# Minibinder substitutions against the Mycobacteriaceae prevent-host-death protein

The target was the prevent-host-death protein from Mycobacteriaceae.

Target sequence: MVVLNPTRMRSITDAKTKFNALVSEAQAGQSAHIVSGANVVAHLVPATARIVDDANVLASMLQALVQREVDWIVADSKKNDGQFYSAGDVMGRALGWAWRTDAALFMQIVTDYIGLLAARIGRPLRRDESRALIRESLGAALTDGEVATADAHLARNWDEWMLDAH

Starting minibinder sequence: DEREERMEELFEEMMEELDELRDEADDDGDGSFSDFLLAMYSYLDRFIDTFAPDEEYNEEYQYYVDKLFNYFLDFLDRFR

Computed backbone of the complex, before any changes:
Amino acid sequence: MVVLNPTRMRSITDAKTKFNALVSEAQAGQSAHIVSGANVVAHLVPATARIVDDANVLASMLQALVQREVDWIVADSKKNDGQFYSAGDVMGRALGWAWRTDAALFMQIVTDYIGLLAARIGRPLRRDESRALIRESLGAALTDGEVATADAHLARNWDEWMLDAH
Amino acid sequence: DEREERMEELFEEMMEELDELRDEADDDGDGSFSDFLLAMYSYLDRFIDTFAPDEEYNEEYQYYVDKLFNYFLDFLDRFR
């Protein structure tokens, strides 16, 4: 993910005109953000910023995983009196990896997961319902202490991340 | 069962290519990590496009999708 720096924003016209300079600046470690109207439409990044491109592909893979888990849970819940259980250890492994890597990434994946599930069932999930699902999922990959810590983080940040999501 | 045979064939083809890319990433380091991730994503997308069932649940499909995701997660754990 590229961090936006307003001093590095360039219009499409300016980027075209000064492309060689932008490339030289990127080789020196300075990204540029290509802007069209009110939107950033592209980035020119250093070659050493492969993590930015990898992060975008990684995010796409994690989103596909979330989509697949939600499809399974919705189908399975029809058999379990509407209670939600993780489909195995895949989602828990992904959430556990995210928690150990970056708490903000963990929160983003949880938000996407719960939001998509809520959309598919046509109602928001309750806070207790959501936390139980996440704790159950994390149990496949994290120690009990780590699960408790991640759950406490989720509880502290619930209003910021979840109230407007769905 | 003809569908399962096609899934297995595609899965094996994908694993052969992914194993090669993974070995290159292990040898070359940073240069091949992105290639592996893109291939992984492309194969997952292709598998879903080809075999996603009309029904919400299919055990054979789920089995192979789970294997693909676990392969991905095993790779991620190596670079954490």
């Amino acid at each position: 993910m590229v961090v936006l720096n307003p001093t590095r924003m360039r219009s499409i016209t300016d980027a075209k005109t000064k492309f060689n300079a932008l490339v030289s600046e990127a080789q020196a470690g300075q990204s540029a953000h290509i802007v069209s109207g009110a939107n950033v439409v592209a980035h020119l990044v250093p070659a050493t910023a492969r993590i930015v491109d990898d992060a975008n592909v990684l995010a796409s893979m994690l989103q596909a995983l979330v989509q697949r888990e939600v499809d399974w849970i919705v189908a399975d819940s029809k058999k379990n009196d509407g209670q939600f259980y993780s489909a195995g250890d895949v989602m828990g492994r992904a959430l556990g990896w995210a928690w150990r890597t970056d708490a903000a990434l963990f929160m983003q994946i949880v938000t996407d997961y719960i939001g998509l599930l809520a959309a598919r069932i046509g109602r928001p999930l309750r806070r207790d319902e959501s936390r139980a699902l996440i704790r159950e999922s994390l149990g496949a990959a994290l120690t009990d202490g780590e699960v408790a810590t991640a759950d406490a983080h989720l509880a502290r940040n619930w209003d910021e991340w979840m109230l407007d999501a769905h | 069962d003809e569908r399962e045979e096609r899934m297995e064939e595609l899965f094996e083809e994908m694993m052969e290519e992914l194993d090669e890319l993974r070995d290159e990433a292990d040898d070359d380091g940073d240069g091949s990590f992105s290639d592996f991730l893109l291939a992984m994503y492309s194969y997952l997308d292709r598998f879903i496009d080809t075999f996603a069932p009309d029904e919400e649940y299919n055990e054979e499909y789920q089995y192979y999708v789970d294997k693909l995701f676990n392969y991905f997660l095993d790779f991620l754990d190596r670079f954490r």

All structures and binding changes described here came from a computational model, and none was measured.

## Tyr41Ala and Leu44Val

The Tyr41Ala/Leu44Val variant was predicted to bind the target more strongly than the starting sequence. Both positions lay in the binder's second helix, where Tyr41 had packed against target Ser60 and Met61, and Leu44 against Met61. The smaller alanine and valine both still reached Met61. Binder Phe69 also came into contact with that methionine, while binder Met40 lost its hold on it. Trimming the side chains may have let the target helix settle closer, although neither substitution was tested alone. This variant became the parent sequence, the base for further changes.

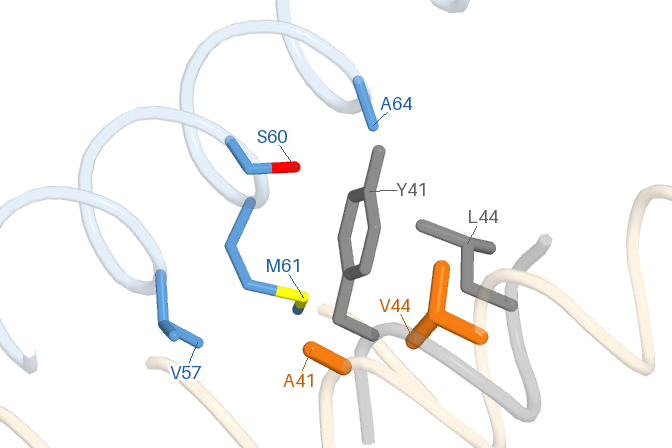
Tyr41Ala and Leu44Val beside target Ser60 and Met61, with old side chains in gray, new ones in orange and target residues in blue. Here and below, any dashes link polar atoms that lie close in one sampled model; a bond that most other predictions lack is treated as absent in the text.

## Ser34Gln and Leu37Glu

In the parent sequence, Ser34Gln and Leu37Glu together appeared unfavorable to predicted binding. In the binder's second helix, Ser34 had made a hydrogen bond to target Asp54, and Leu37 had rested on Asp54 and Val57. Gln34 only grazed target Ile51, and Glu37 only brushed Val52, Asp53 and Val57. The binder shifted, bringing its Ile48 against target Ala64. A carboxylate probably suited this mix of acidic and nonpolar residues poorly, and the lost hydrogen bond may have added to the cost. The pair was discarded.

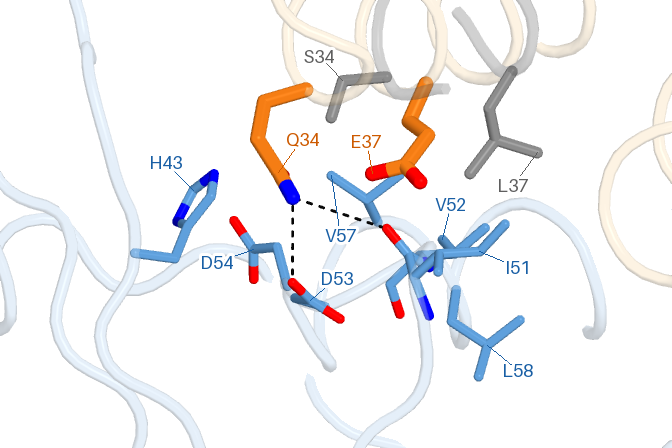
Ser34Gln and Leu37Glu near target Ile51, Val52, Asp53, Asp54 and Val57.

## Gln62His and Asp77Glu

When Gln62His and Asp77Glu were applied to the binder's third helix, predicted binding went up. Gln62 had no stable contact in the parent sequence, whereas histidine packed against target Trp72. Glu77 preserved the salt bridge that Asp77 had made with target Arg93. A ring lying against tryptophan and a longer reach toward arginine were both plausible benefits, but their contributions could not be separated. Both substitutions were carried forward.

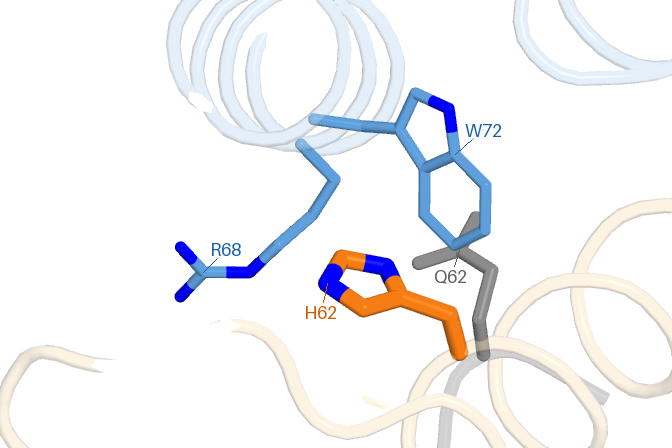
Gln62His with target Arg68 and Trp72.

## Tyr57Phe and Arg80Asp

With Tyr57Phe and Arg80Asp, the binder's modelled hold on the target was essentially unchanged. At binder loop position 57, phenylalanine lay against target Trp72 as tyrosine had, suggesting that this contact needed only the ring. At the binder's C-terminus, Arg80 had scarcely reached target Trp97 and Thr101, and aspartate formed hydrogen bonds to both. Binder Leu38 meanwhile lost contact with target Val52. The new bonds may have done little more than replace bonds to water. The parent sequence was retained.

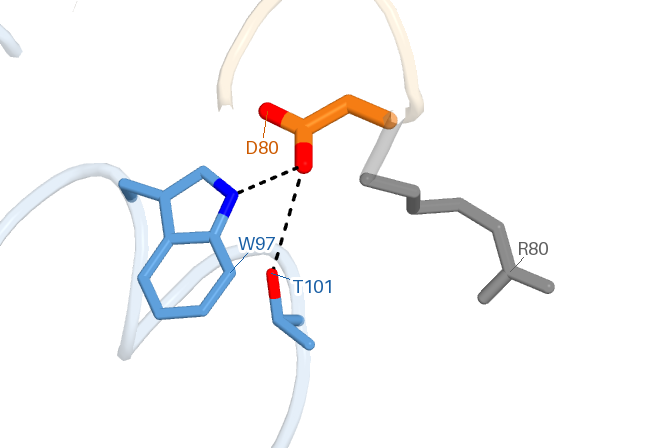
Arg80Asp with target Trp97 and Thr101.

## Leu38Phe, Ile48Val and Leu73Ala

Against the target, the Leu38Phe/Ile48Val/Leu73Ala variant was predicted to perform far worse than the parent sequence. Leu73, in the binder's third helix, had spanned target Val90, Arg93 and Ala94, but alanine reached only Arg93. In the second helix, Phe38 gave up the leucine's packing on target Val52 and just skimmed Val57, while Val48 gained a contact with target Arg68.

Binder Leu37, Asp66 and Leu76 also lost their respective contacts with target Asp54, Val90 and Leu58. A gap left by the shortened side chain at 73 was a likely contributor, though its effect was not isolated. None of the substitutions was kept.

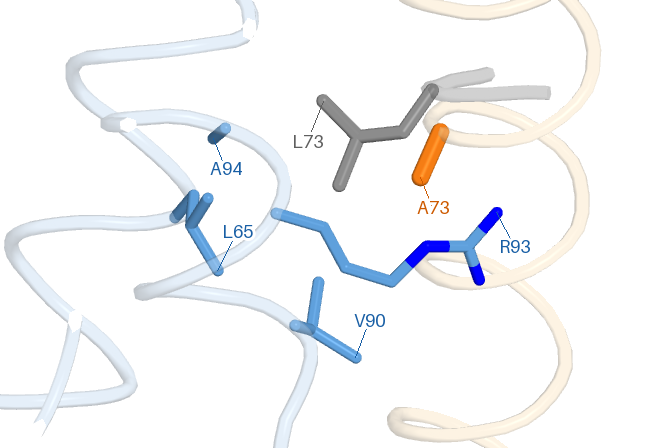
Leu73Ala among target Leu65, Val90, Arg93 and Ala94.

## Phe72Val and Glu77Pro

The variant carrying Phe72Val and Glu77Pro bound much less strongly than the parent sequence in the model. Binder Phe72 had covered target Leu58 and Met61, and valine kept only Met61. Pro77 abolished that position's salt bridge to target Arg93 and, lacking a backbone amide hydrogen, may have distorted the third helix.

The binder moved on the target. Its Met40 and Phe79 picked up target Met61 and Leu58, respectively, but its Phe33 left Asp54, and its Val44 and Phe69 left Met61. Either substitution could have caused this disruption, and both were dropped.

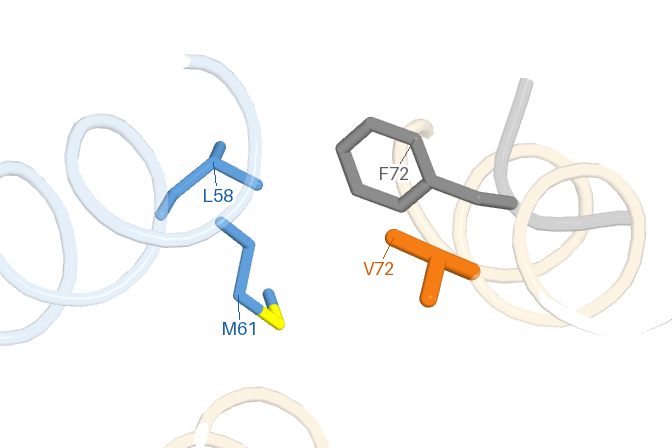
Phe72Val facing target Leu58 and Met61.

## Ser34Tyr and Tyr61Asp

Placed in the parent sequence, Ser34Tyr and Tyr61Asp seemed highly unfavorable to computed binding. Binder Tyr34 packed on target Asp54 and Val57 in place of the serine's hydrogen bond to Asp54. Nearby, binder Phe33 and Leu37 came away from Asp54 and Leu38 from target Val52, although Met40 gained target Met61. The bulky ring may have pushed its neighbors off the surface. Binder position 61, in the third helix, had no stable target contact with either side chain, but aspartate could have weakened the fold. The parent sequence stayed in place.

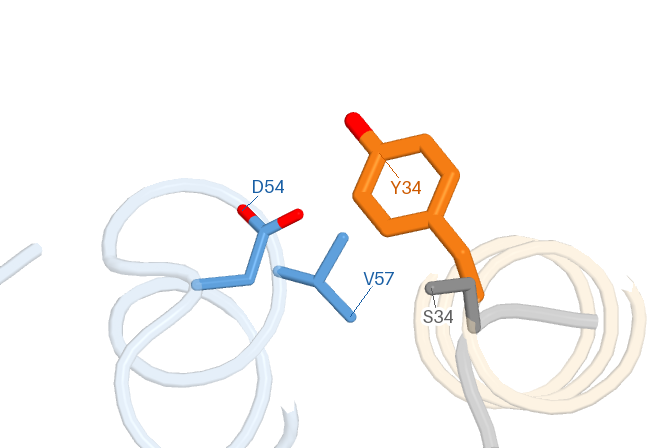
Ser34Tyr next to target Asp54 and Val57.

## His62Gln, Leu76Ile and Arg80Met

Applying His62Gln, Leu76Ile and Arg80Met left predicted binding about flat. Binder Gln62 packed on target Trp72 this time, so that contact did not require histidine. Ile76 lay against target Leu58 and Trp97, as leucine had. Met80 joined it on the same nonpolar patch, improving on the arginine's glancing contact, yet the combination brought no net benefit. It was not adopted.

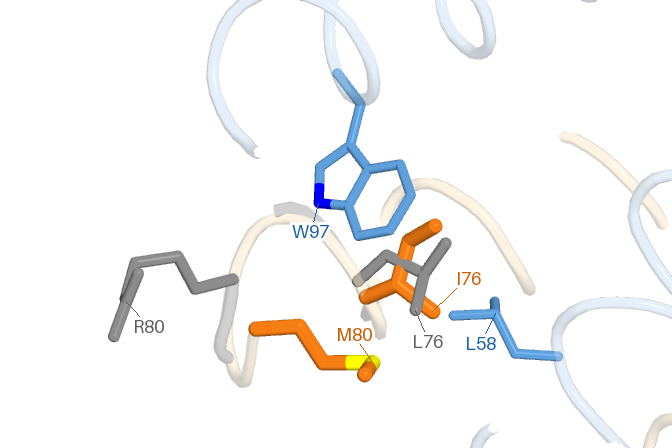
Leu76Ile and Arg80Met against target Leu58 and Trp97.

## Ala25Val, Asp30Gly and Arg80Tyr

With Ala25Val, Asp30Gly and Arg80Tyr, the binder's predicted grip tightened. Where binder Arg80 had only brushed target Trp97 and Thr101, tyrosine packed against Leu58 and Trp97. Methionine had reached the same residues without a net gain, so any advantage at this position may have come from the broad, rigid ring. Binder positions 25, in the first helix, and 30, in the following loop, made no stable target contact before or after, but could have acted through the fold. All three entered the parent sequence.

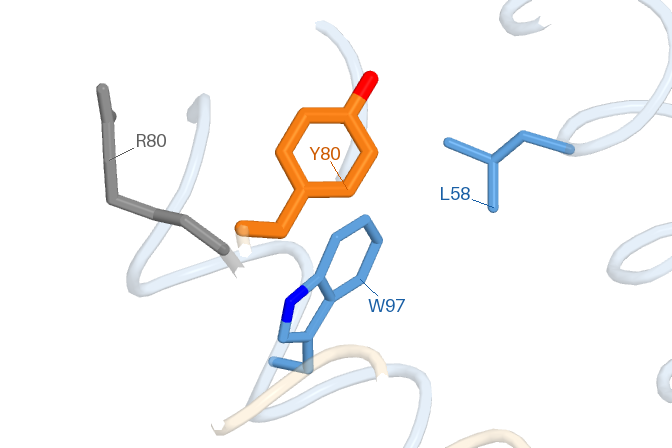
Arg80Tyr alongside target Leu58 and Trp97.

## Arg22Tyr

The Arg22Tyr variant outperformed the parent sequence in predicted binding. Position 22 lay in the binder's first helix, and neither arginine nor tyrosine made steady contact with the target. The gain belonged to this single substitution, but the interface contacts did not explain it. Tyr22 was carried forward.

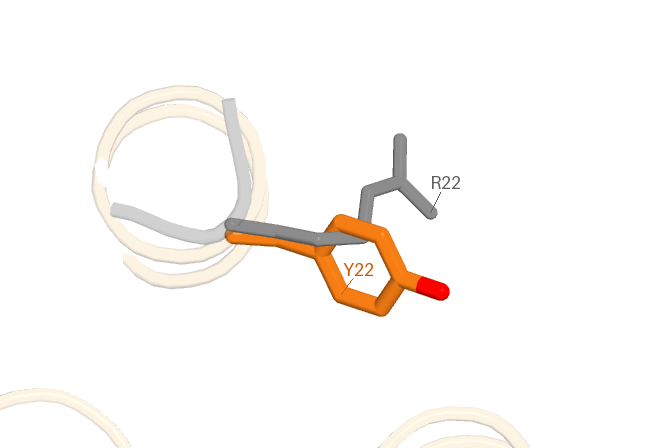
Arg22Tyr, with no target residue near enough to be drawn.

## Met40Ile and Asp45Phe

The Met40Ile/Asp45Phe variant was computed to bind about as strongly as the parent sequence. In the binder's second helix, Ile40 lost the methionine's faint contact with target Met61. Phe45 packed against target Ser60 and Ala64, where aspartate had made no stable contact. Binder His62 also gained packing and a hydrogen bond with target Arg68. These additions did not amount to an improvement, and the pair was set aside.

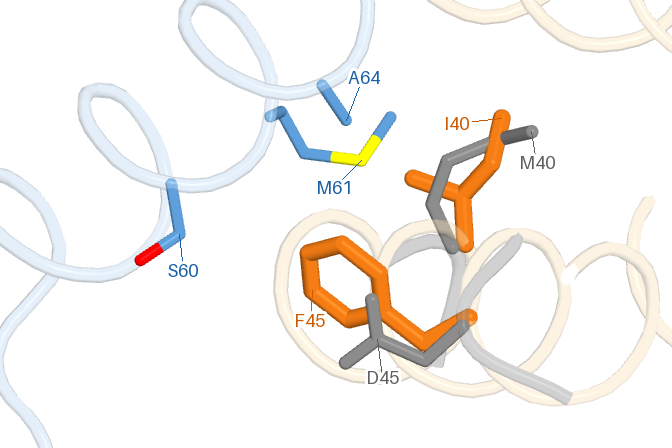
Met40Ile and Asp45Phe near target Ser60, Met61 and Ala64.

## Met40Ile

On its own, Met40Ile seemed inconsequential for modelled binding. Here the binder's isoleucine did pack against target Met61, which methionine had only grazed. The exchange of one nonpolar side chain for another probably mattered little because other binder residues already covered Met61. Met40 was retained.

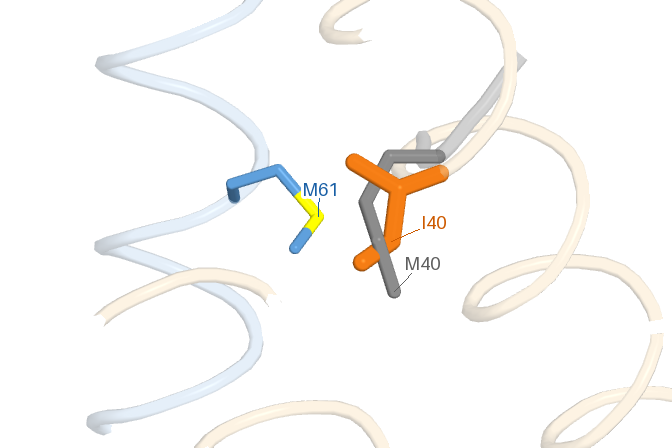
Met40Ile beside target Met61.

## Leu37Val, Asp66Ser and Phe69Tyr

When Leu37Val, Asp66Ser and Phe69Tyr were introduced, predicted binding went down. Binder Asp66 had formed a salt bridge with target Arg68 and packed on Val90, whereas serine made only faint contact with Glu69 and Val90. Binder Tyr69 kept the phenylalanine's contacts with target Met61, Leu65, Arg68 and Val90 but lost Ala64. Binder Val37 stayed on target Val57 and traded Asp54 for Met61.

Elsewhere, binder Phe33, Ser34 and Leu38 gained packing around target Val57 and Leu58, while Ala41 and Val44 left Met61 and Val65 left Arg68. The missing salt bridge and a hydroxyl in a largely nonpolar site were both plausible costs. The variant was not taken further.

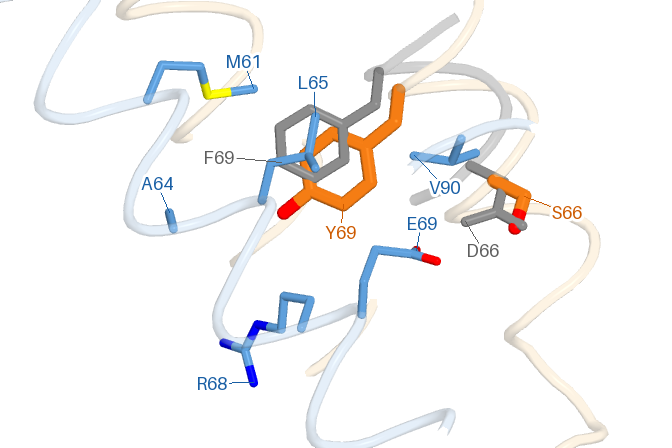
Asp66Ser and Phe69Tyr among target Met61, Ala64, Leu65, Arg68, Glu69 and Val90.

## Asp49Asn

With Asp49Asn, the binder's computed hold stayed about the same. Neither side chain at this position in the second helix made a stable target contact, consistent with the removed charge playing little part at the interface. Asp49 was kept.

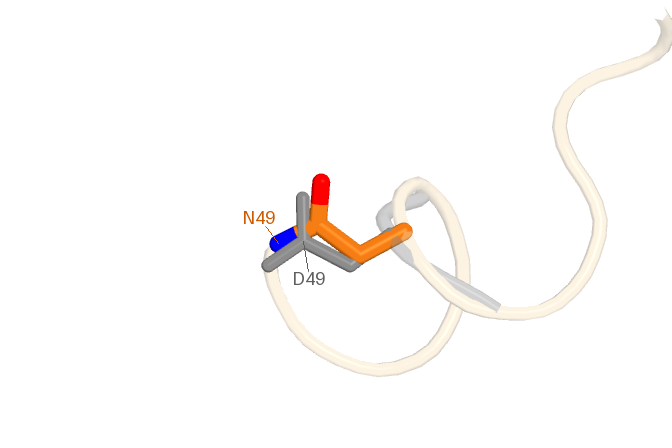
Asp49Asn, with no target residue within drawing range.

## Val65Leu

The Val65Leu variant was predicted to perform on par with the parent sequence. In the binder's third helix, leucine packed against target Arg68 just as valine had, suggesting that either could rest on the arginine's aliphatic stem. Binder His62 lost its contact with target Trp72 at no evident net cost. The substitution was not adopted.

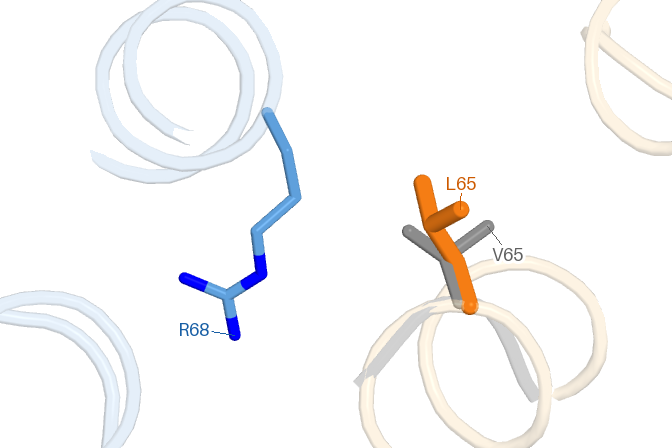
Val65Leu against target Arg68.

## Ser34Tyr, Leu73Gln and Leu76Ile

The Ser34Tyr/Leu73Gln/Leu76Ile variant was predicted to bind far less strongly than the parent sequence. The model could not place this binder reliably, so no new contacts could be assigned. In the parent sequence, binder Ser34 had hydrogen-bonded to target Asp54, Leu73 had packed on Arg93 and Ala94, and Leu76 on Leu58 and Trp97. Ile76 had been tolerated in an earlier combination, which made the bulky Tyr34 and polar Gln73 the likelier causes. All three were discarded.

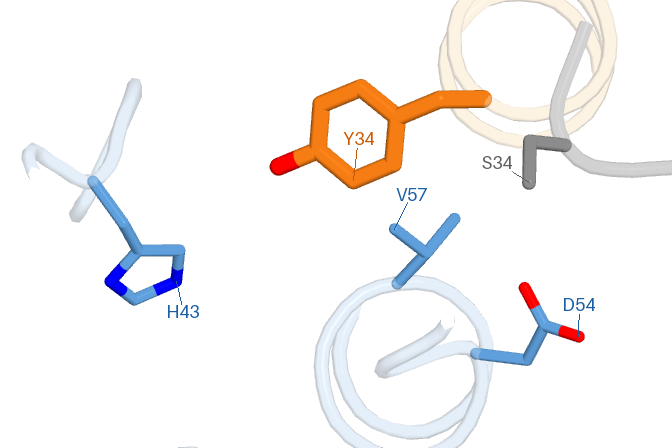
Ser34Tyr with target His43, Asp54 and Val57.

## Asp35Glu and Met40Ile

Together, Asp35Glu and Met40Ile appeared to make little difference to predicted binding. Asp35, in the binder's second helix, had formed a salt bridge with Arg50 in a target loop, and glutamate made no stable contact. Binder Ile40 only grazed target Met61, like the methionine. Since Met40Ile alone had been neutral, this salt bridge probably contributed little. The parent sequence was left unchanged.

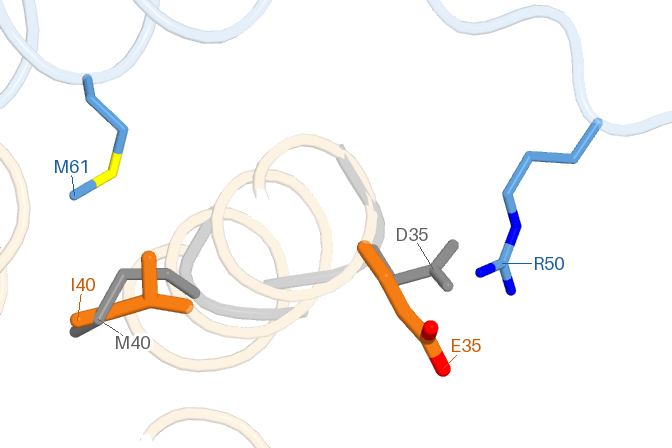
Asp35Glu and Met40Ile with target Arg50 and Met61.

## Final design and target preferences

The best design was the parent sequence established by Arg22Tyr, which also carried Ala25Val, Asp30Gly, Tyr41Ala, Leu44Val, Gln62His, Asp77Glu and Arg80Tyr. It was predicted to bind far better than the starting sequence, with a confidently modelled interface.

Final sequence: DEREERMEELFEEMMEELDELYDEVDDDGGGSFSDFLLAMASYVDRFIDTFAPDEEYNEEYHYYVDKLFNYFLDFLERFY

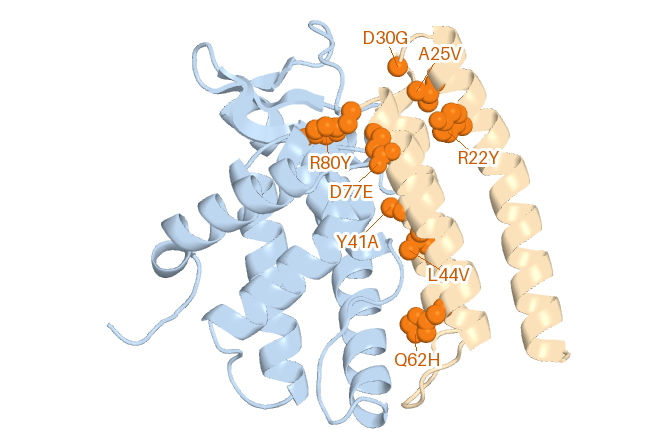
The final complex, with the target in pale blue, the binder in pale orange and side chains that differ from the start as orange spheres.

The predictions favored a nonpolar core supplied by the binder's third helix. Phe69 lay among target Met61, Ala64, Leu65, Arg68 and Val90, Phe72 on Leu58 and Met61, Leu73 on Arg93 and Ala94, and Leu76 on Leu58 and Trp97. Rings flanked this core, with binder Tyr57 and His62 on target Trp72 and Tyr80 on Trp97. The target's arginines were met by acidic or polar binder residues: Asp66 at Arg68, and Asn70, Asp74 and Glu77 at Arg93.

Along the binder's second helix, the predictions favored small side chains at 41 and 44 against target Met61, a serine at 34 to hydrogen-bond with Asp54, and leucine at 37 over Asp54 and Val57. Binder positions 40, 49 and 65 tolerated conservative changes.

The changes to avoid, all inferred from variants with several substitutions, were larger side chains at binder position 34, an acid at 37, a smaller residue at 72, a small or polar one at 73, proline at 77, and loss of the acid at 66 alongside a hydroxyl at 69. Extra contacts alone did not reliably improve predicted binding.